The binder covers a patch of an anti-sigma factor antagonist from unclassified Verrucomicrobiota, made of two helical stretches and neighboring loops. The binder is a nanobody, with binding loops CDR1, CDR2 and CDR3, numbered sequentially rather than by an antibody scheme.

Target sequence: MRGGRKSLIFLIFSEACAKLAQIFYKPRQPNMEITEEKSNDVSIIALNGRLNVTTTADLEKAFNKLFDENCTKILVDCRDLEYISSAGLRVLLAAAKQFKKISGEIALSGLSQNVKQVFEISGFTTIFPIYTTRDEAIKSF

Starting nanobody: QVQLVESGGALVQPGGSLRLSCAASGFTSPIDQVRWYRQAPGKEREWVAGMSLDFDRTSYEDSVKGRFTISRDDARNTVYLQMNSLKPEDTAVYYCNVLSDDDYWGQGTQVTVSS

Structure prediction before any mutation:
């Protein structure tokens, strides 16, 4: 019998368990999470996880939404981006071309050393302004 | 199963040349970038050269620029590093690295530049 008394205890225990797991275990995000935020007139897309062929569609949808809303100042925050493939790079390039049509711009922030190397080899540092922190990127618009 | 096998490492005199090879097999996703890294004894692994296949671009670490050339032979699915004007400072284990659906690493090949 796993009724209501167990449900309440499970909720309390589940919260404590999640906090302990976060302290002692740092599991990688199962897929990619995209969080959308806004700071003044800058639209922020925060990426958490791995940007590959199986997760690029979600990023494309986020860019299309911002484009349809006529957002012109886009920050892709990569602080929690662990990995990027060629498919991910192509989505970023396509988005840059898309937003240029409405005089929009895309900046990046928080690239890890490994991800930054991928960008440098591909020449993306000449296409996208890249900042160390989210705050620096926001001020650049 | 993805495999990267480096070869061509040798003992050479300063001023000499070597060509490293990296045979790639087992990839089921497109190869996005090919890269060479090196690790000297007691030092961290450092990037040496890279090629973006989608953007047809090559780049090099400053100390090897003009001396090293990264290239690829699509017919043989092989990546090369031509190393000219070798210096004792180039002594290291050289690793092939391929970016595809993930990062893939070879086991390395030893290059020693000594009189």
């Amino acid at each position: 019998m796993r009724g209501g008394r167990k449900s309440l205890i499970f909720l309390i225990f589940s919260e404590a368990c999640a906090k302990l797991a976060q302290i002692f275990y740092k599991p990688r995000q199962p897929n990619m999470e995209i969080t959308e935020e806004k700071s003044n007139d800058v639209s922020i897309i925060a990426l958490n996880g791995r940007l590959n062929v199986t997760t690029t569609a979600d990023l494309e949808k986020a860019f299309n939404k911002l484009f349809d809303e006529n957002c012109t100042k886009i920050l892709v925050d990569c602080r929690d981006l662990e990995y990027i493939s060629s498919a991910g790079l192509r989505v970023l390039l396509a988005a840059a071309k898309q937003f240029k049509k409405i005089s929009g711009e895309i900046a990046l922030s928080g690239l890890s050393q490994n991800v930054k190397q991928v960008f440098e080899i591909s020449g993306f540092t000449t296409i996208f302004p890249i900042y160390t922190t989210r705050d620096e990127a926001i001020k650049s618009f | 199963q993805v495999q990267l096998v480096e070869s061509g490492g040798a003992l050479v005199q300063p001023g000499g040349s070597l060509r490293l090879s990296c045979a790639a097999s087992g990839f089921t996703s497109p190869i996005d970038q090919v890269r060479w890294y090196r690790q000297a004894p007691g030092k961290e692994r450092e990037w040496v050269a890279g090629m973006s296949l989608d953007f047809d671009r090559t780049s090099y670490e400053d100390s090897v620029k003009g001396r090293f050339t990264i290239s690829r032979d699509d017919a043989r699915n092989t990546v090369y590093l031509q190393m000219n004007s070798l210096k004792p400072e180039d002594t290291a284990v050289y690793y092939c690295n391929v970016l595809s659906d993930d990062d893939y690493w070879g086991q390395g090949t030893q290059v020693t530049v000594s009189s």

The target's helices present hydrophobic Leu89, Val118, Ile121 and Phe124 alongside polar Ser86, Arg90, Gln117 and Ser122, while its loops supply Arg50, Asn52 and Tyr83. Every structure and binding outcome here is computed, with no experimental measurement behind it. Each step mutates the template, the best design so far, and is compared with it.

## Step 1: Two CDR2 positions

Binder Met51 grazes target Ile121, and binder Arg57 lies against target Ser122 and Gly123. What does M51I+R57S do?

Prediction: The effect is positive, and this becomes the template. Ile51 remains peripheral, while Ser57 hydrogen-bonds to the backbone of target Ile121. Binder Asp32 and Tyr37 gain hydrogen bonds to target Tyr83 and Gln117, though binder Asp102 loses its salt bridge with target Arg50. A short hydroxyl side chain plausibly suits the exposed backbone, but neither mutation is tested alone.

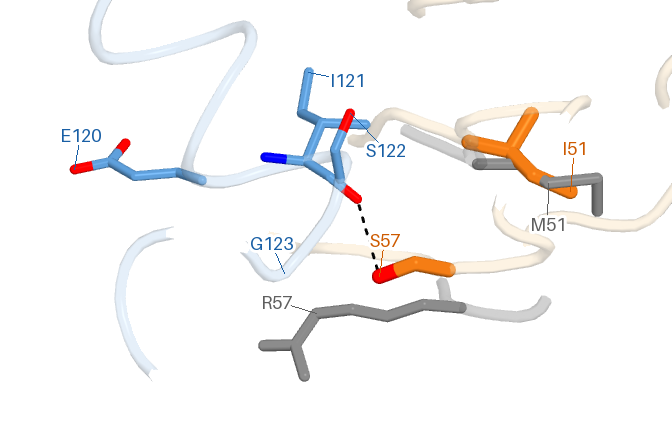
M51I+R57S near target Ile121, Ser122 and Gly123, with old side chains gray, new ones orange and target residues blue. Only one of the repeated predictions is pictured each time, with dashes for its possible hydrogen bonds; the description keeps to bonds found in a majority of the models.

## Step 2: Positions 32 and 55

Binder Asp32 hydrogen-bonds to target Tyr83 and Ser86; binder Phe55 nestles against target Ser86, Leu89, Arg90 and Phe124. How does D32Q+F55I fare?

Prediction: It is strongly deleterious, yielding no reliable model of the complex. Losing either the short carboxylate or the broad aromatic ring could be responsible.

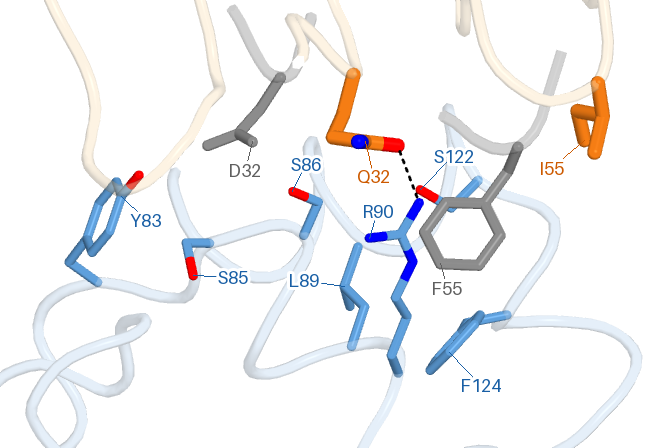
D32Q+F55I beside target Tyr83, Ser86, Leu89, Arg90 and Phe124.

## Step 3: CDR1 and CDR3

Binder Gln33 hydrogen-bonds to target Ser122 and the Val118 backbone. Binder Leu99 contacts target Tyr83 and Val118, and binder Asp101 makes a backbone hydrogen bond with target Arg50. What follows from Q33E+L99I+D101F?

Prediction: The effect is sharply negative, and the binder's placement becomes uncertain. Glutamate lacks glutamine's hydrogen-bond donor and brings charge to a hydrophobic spot, which may hurt, although the other mutations could too.

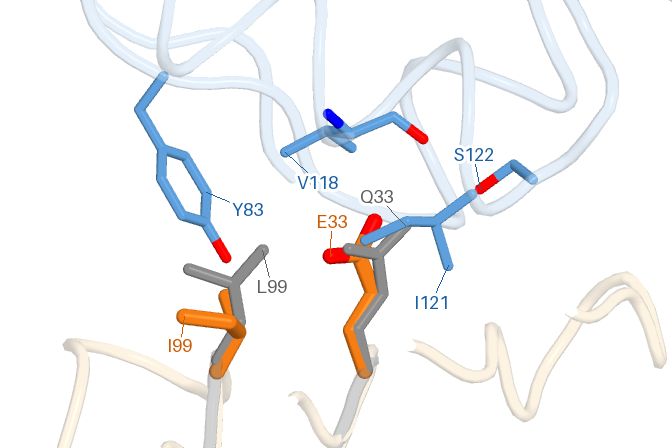
Q33E and L99I, overlaid on the template's pose, near target Tyr83, Val118, Ile121 and Ser122.

## Step 4: Position 100

Binder Ser100 makes a backbone hydrogen bond with target Tyr83. Does S100I matter?

Prediction: It is essentially neutral, so the template stays. Ile100 keeps the bond, suggesting that the main chain does the work here. New contacts elsewhere, including binder Asp101 with target Asn52, bring no net gain.

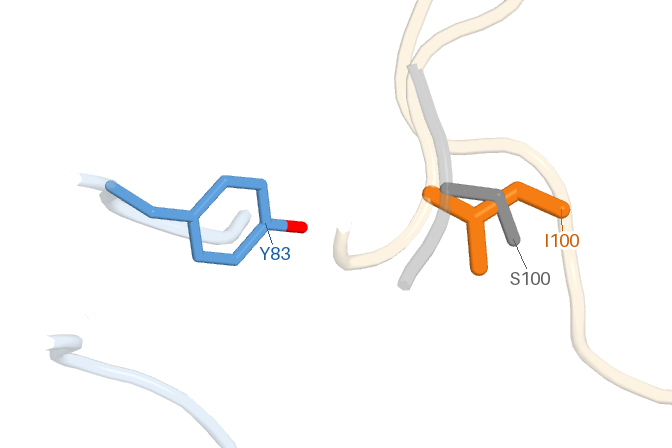
S100I beside target Tyr83, with the template overlaid on the new pose.

## Step 5: Position 57

Binder Ser57 touches target Ser122 and hydrogen-bonds to the Ile121 backbone. What happens with S57I?

Prediction: Modelled affinity decreases steeply. Ile57 still touches target Ser122, but the hydrogen bond disappears. A branched hydrocarbon probably leaves that polar backbone without a partner.

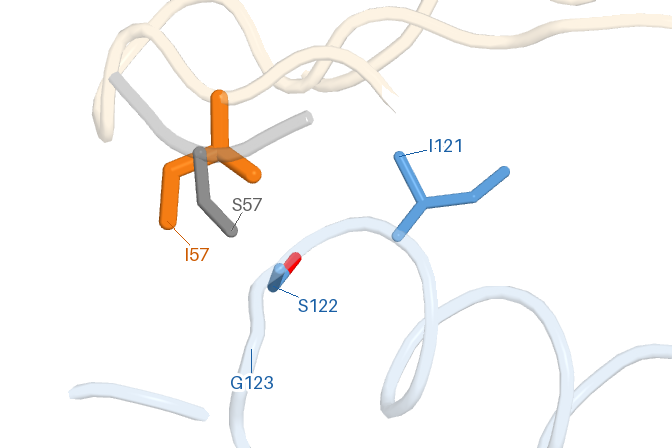
S57I next to target Ile121, Ser122 and Gly123.

## Step 6: Along CDR2

Binder Ser52 rests against target Ile121 and Ser122. Binder Ser59 also contacts Ile121, which binder Thr58 only brushes. How does S52D+T58S+S59Y compare?

Prediction: It is far inferior by the score, with no dependable bound arrangement. Tyrosine may crowd target Ile121, or aspartate may fit poorly; the causes cannot be separated.

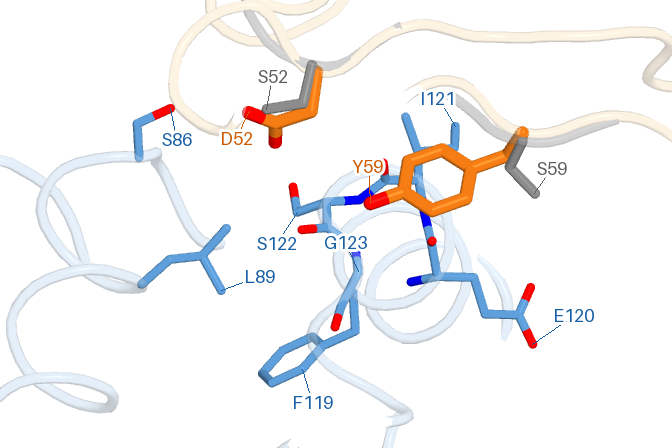
S52D and S59Y, overlaid on the template's pose, near target Ser86, Ile121 and Ser122.

## Step 7: Position 59

Binder Ser59 leans on target Ile121. What is the effect of S59G?

Prediction: It is negative. Gly59 makes no persistent contact with the target. Even a small side chain seems useful for enclosing Ile121, and glycine may also loosen the binder's backbone.

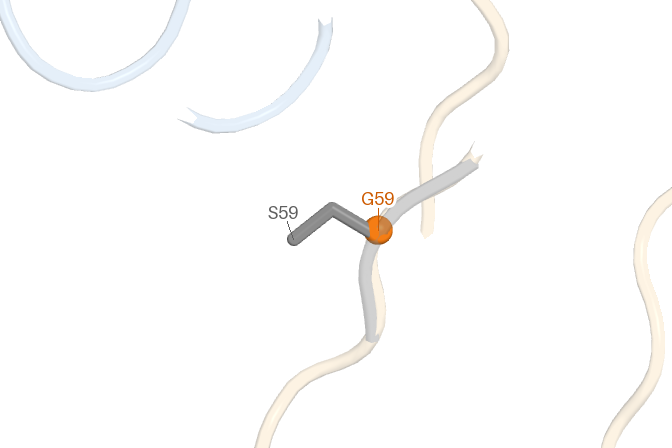
S59G, with the template overlaid on the new pose and no target residue close enough to draw.

## Step 8: Position 35

Binder Arg35 hydrogen-bonds to target Gln117 and lies along Ile121. Where does R35S lead?

Prediction: Computed affinity decreases greatly. Ser35 scarcely reaches target Ile121, and both binder positions 35 and 37 lose their hydrogen bonds to target Gln117. The returning salt bridge between binder Asp102 and target Arg50 does not compensate. Arginine's length probably lets it cover a hydrophobic side chain while reaching a polar one.

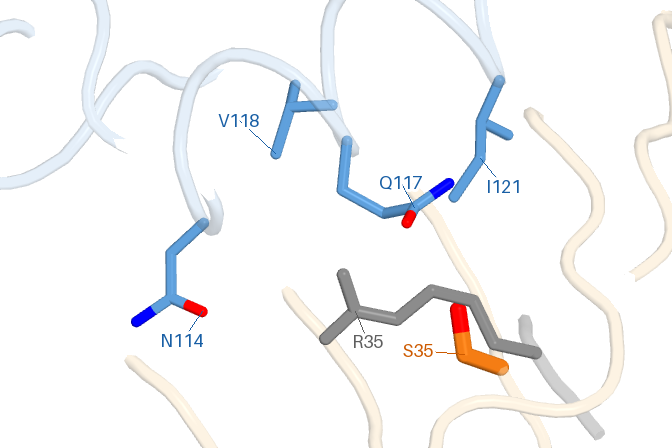
R35S facing target Gln117, Val118 and Ile121.

## Step 9: Position 55

Binder Phe55 sits among target Ser86, Leu89, Arg90 and Phe124. What does the added hydroxyl of F55Y do?

Prediction: It is highly deleterious. Tyr55 touches target Ser122 and Phe124 but loses Ser86, Leu89 and Arg90. The site appears to have little room for a polar tip, forcing the ring to shift.

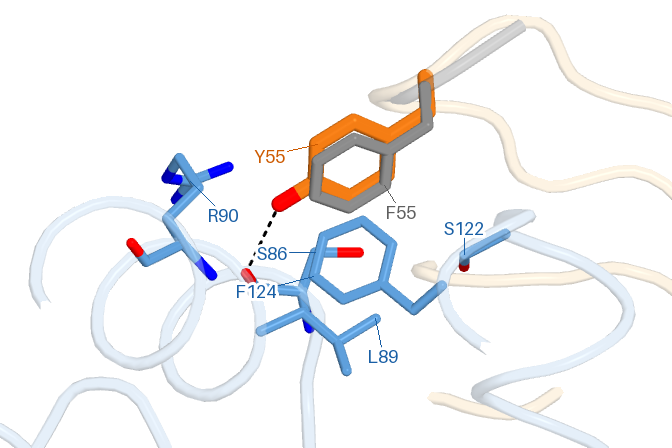
F55Y among target Ser86, Leu89, Arg90, Ser122 and Phe124.

## Step 10: CDR2 and CDR3

Binder Gly50 skims target Ile121, binder Ser57 bonds to that residue's backbone, and binder Asp101 has a backbone hydrogen bond with target Arg50. How does G50S+S57K+D101R perform?

Prediction: The effect is strongly negative, and no trustworthy complex emerges. Arg101 may repel target Arg50, and Lys57 gives up the short hydroxyl, but neither explanation is isolated.

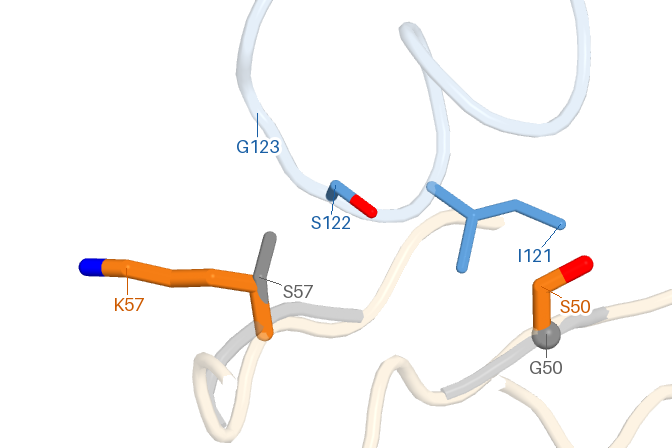
G50S and S57K, overlaid on the template's pose, near target Ile121, Ser122 and Gly123.

## Step 11: Around target Ile121

Binder Gln33, Gly50 and Ser57 all border target Ile121, with Gln33 and Ser57 hydrogen-bonding to the target's backbone. What comes of making them hydrophobic with Q33F+G50V+S57L?

Prediction: The variant is far inferior by the score and cannot be placed with confidence. Together, the mutations remove polar groups and add bulk, probably too much for this close fit.

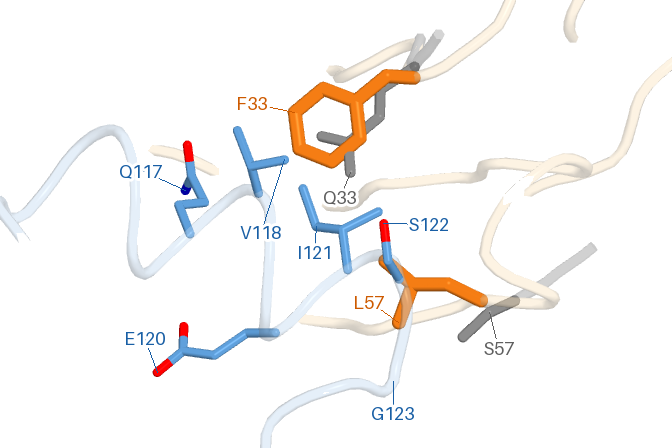
Q33F and S57L, overlaid on the template's pose, near target Val118, Ile121 and Ser122.

## Step 12: Position 101

Binder Asp101 meets target Arg50 through a backbone hydrogen bond. Does the extra methylene of D101E make a difference?

Prediction: Modelled affinity increases, and this becomes the template. Glu101 keeps that bond, adds a salt bridge with target Arg50 and hydrogen-bonds to target Asn52. It also packs against target Tyr83 and forms a backbone hydrogen bond with it, as binder Ser100 loses its own. The longer side chain likely brings the same charge within reach of its partners.

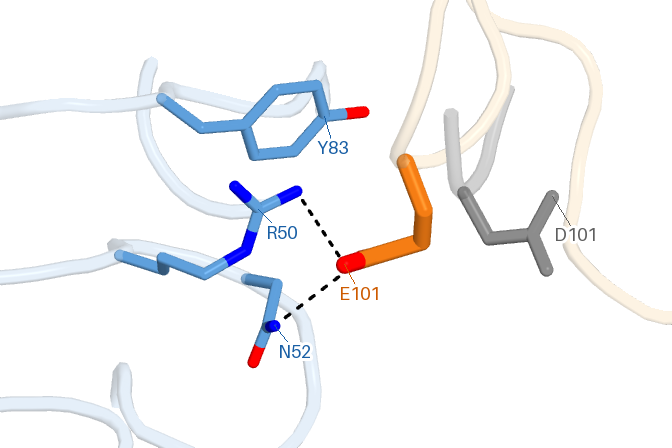
D101E beside target Arg50, Asn52 and Tyr83.

## Step 13: Positions 52 and 55

Binder Ser52 contacts target Ile121 and now hydrogen-bonds to Ser122; binder Phe55 still lies against target Leu89, Arg90 and Phe124. What does S52G+F55V bring?

Prediction: It is severely deleterious, leaving the binding mode unresolved. Both side chains shrink, which plausibly leaves a gap, though their separate contributions are unknown.

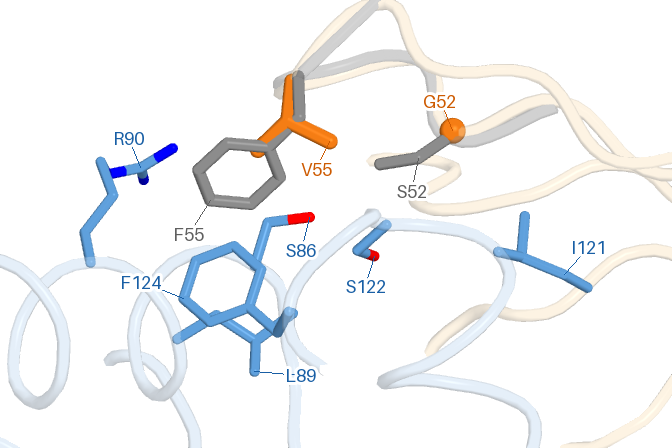
S52G+F55V, overlaid on the template's pose, near target Leu89, Arg90, Ser122 and Phe124.

## Step 14: CDR1 and CDR2

Binder Ser29 has no lasting target contact, binder Ile51 grazes target Ile121, and binder Ser52 touches Ile121 and bonds to target Ser122. How does S29Y+I51V+S52E turn out?

Prediction: It is beneficial and becomes the template. Tyr29 and Val51 remain peripheral. Glu52 trades the bond to target Ser122 for one to Ser86, while binder Asp32 and Ser57 gain bonds to the backbones of target Ser86 and Ser122, respectively. Glutamate's reach may explain the gain, although it is not isolated. This also suggests that negative charge at binder position 52 does not by itself explain step 6.

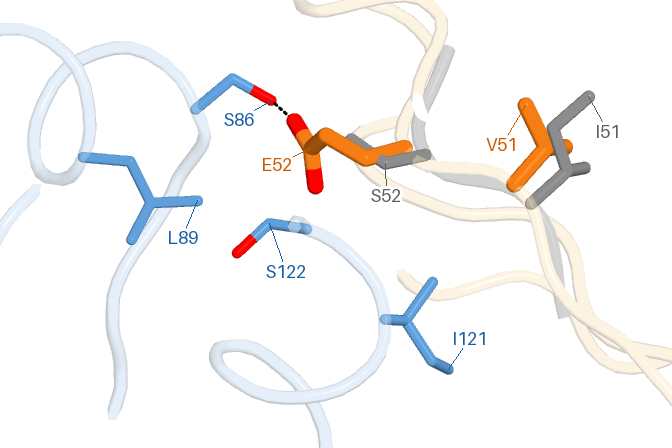
S52E and I51V near target Ser86, Leu89, Ile121 and Ser122.

## Step 15: Position 99

Binder Leu99 packs against target Tyr83. What does L99S change?

Prediction: Computed affinity decreases substantially. Ser99 still touches target Tyr83, but binder Glu101 loses its salt bridge with target Arg50 and its hydrogen bond to Asn52. New contacts from binder Tyr29 to target Val53 and Thr54 do not compensate. Leucine's bulk may hold CDR3 in position.

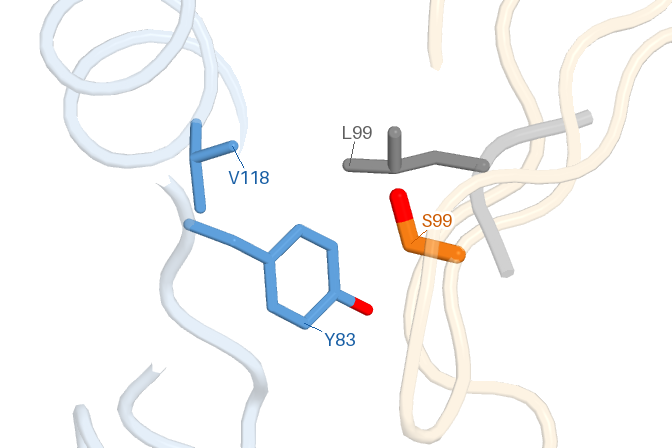
L99S near target Tyr83 and Val118.

## What this target wants

The best design comes from step 14 and carries S29Y+M51V+S52E+R57S+D101E. It is far superior to the start by the score, with a confidently modelled interface.

Final nanobody: QVQLVESGGALVQPGGSLRLSCAASGFTYPIDQVRWYRQAPGKEREWVAGVELDFDSTSYEDSVKGRFTISRDDARNTVYLQMNSLKPEDTAVYYCNVLSEDDYWGQGTQVTVSS

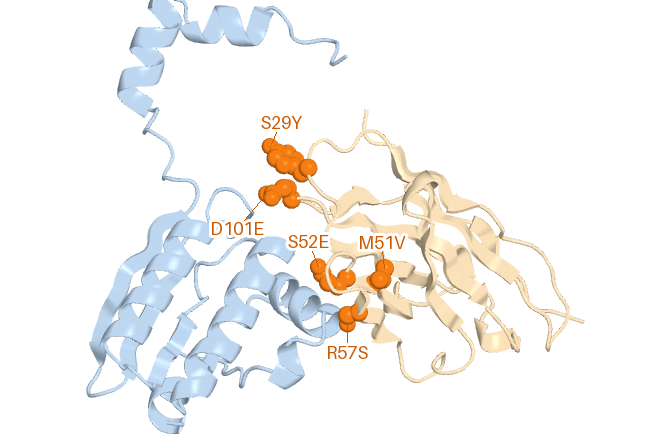
The final complex, with the target pale blue, the binder pale orange and side chains that differ from the start shown as orange spheres.

The predictions favor enclosing target Ile121 with binder Gln33, Arg35, Trp47 and Ser59, while Gln33 and Ser57 hydrogen-bond to the helix backbone and Tyr37 to target Gln117. Binder position 55 suits phenylalanine, set against target Leu89, Arg90 and Phe124, and position 99 suits leucine against target Tyr83.

They also favor well-placed acidic side chains on the binder: Glu101 for target Arg50 and Asn52, Asp54 for target Arg90, and Asp32 and Glu52 for target Ser86. The evidence is most direct for Glu101.

By the same predictions, avoid shrinking binder positions 35, 59 or 99, adding a hydroxyl to the ring at 55, or replacing the serine at 57 with a bulky hydrophobic side chain.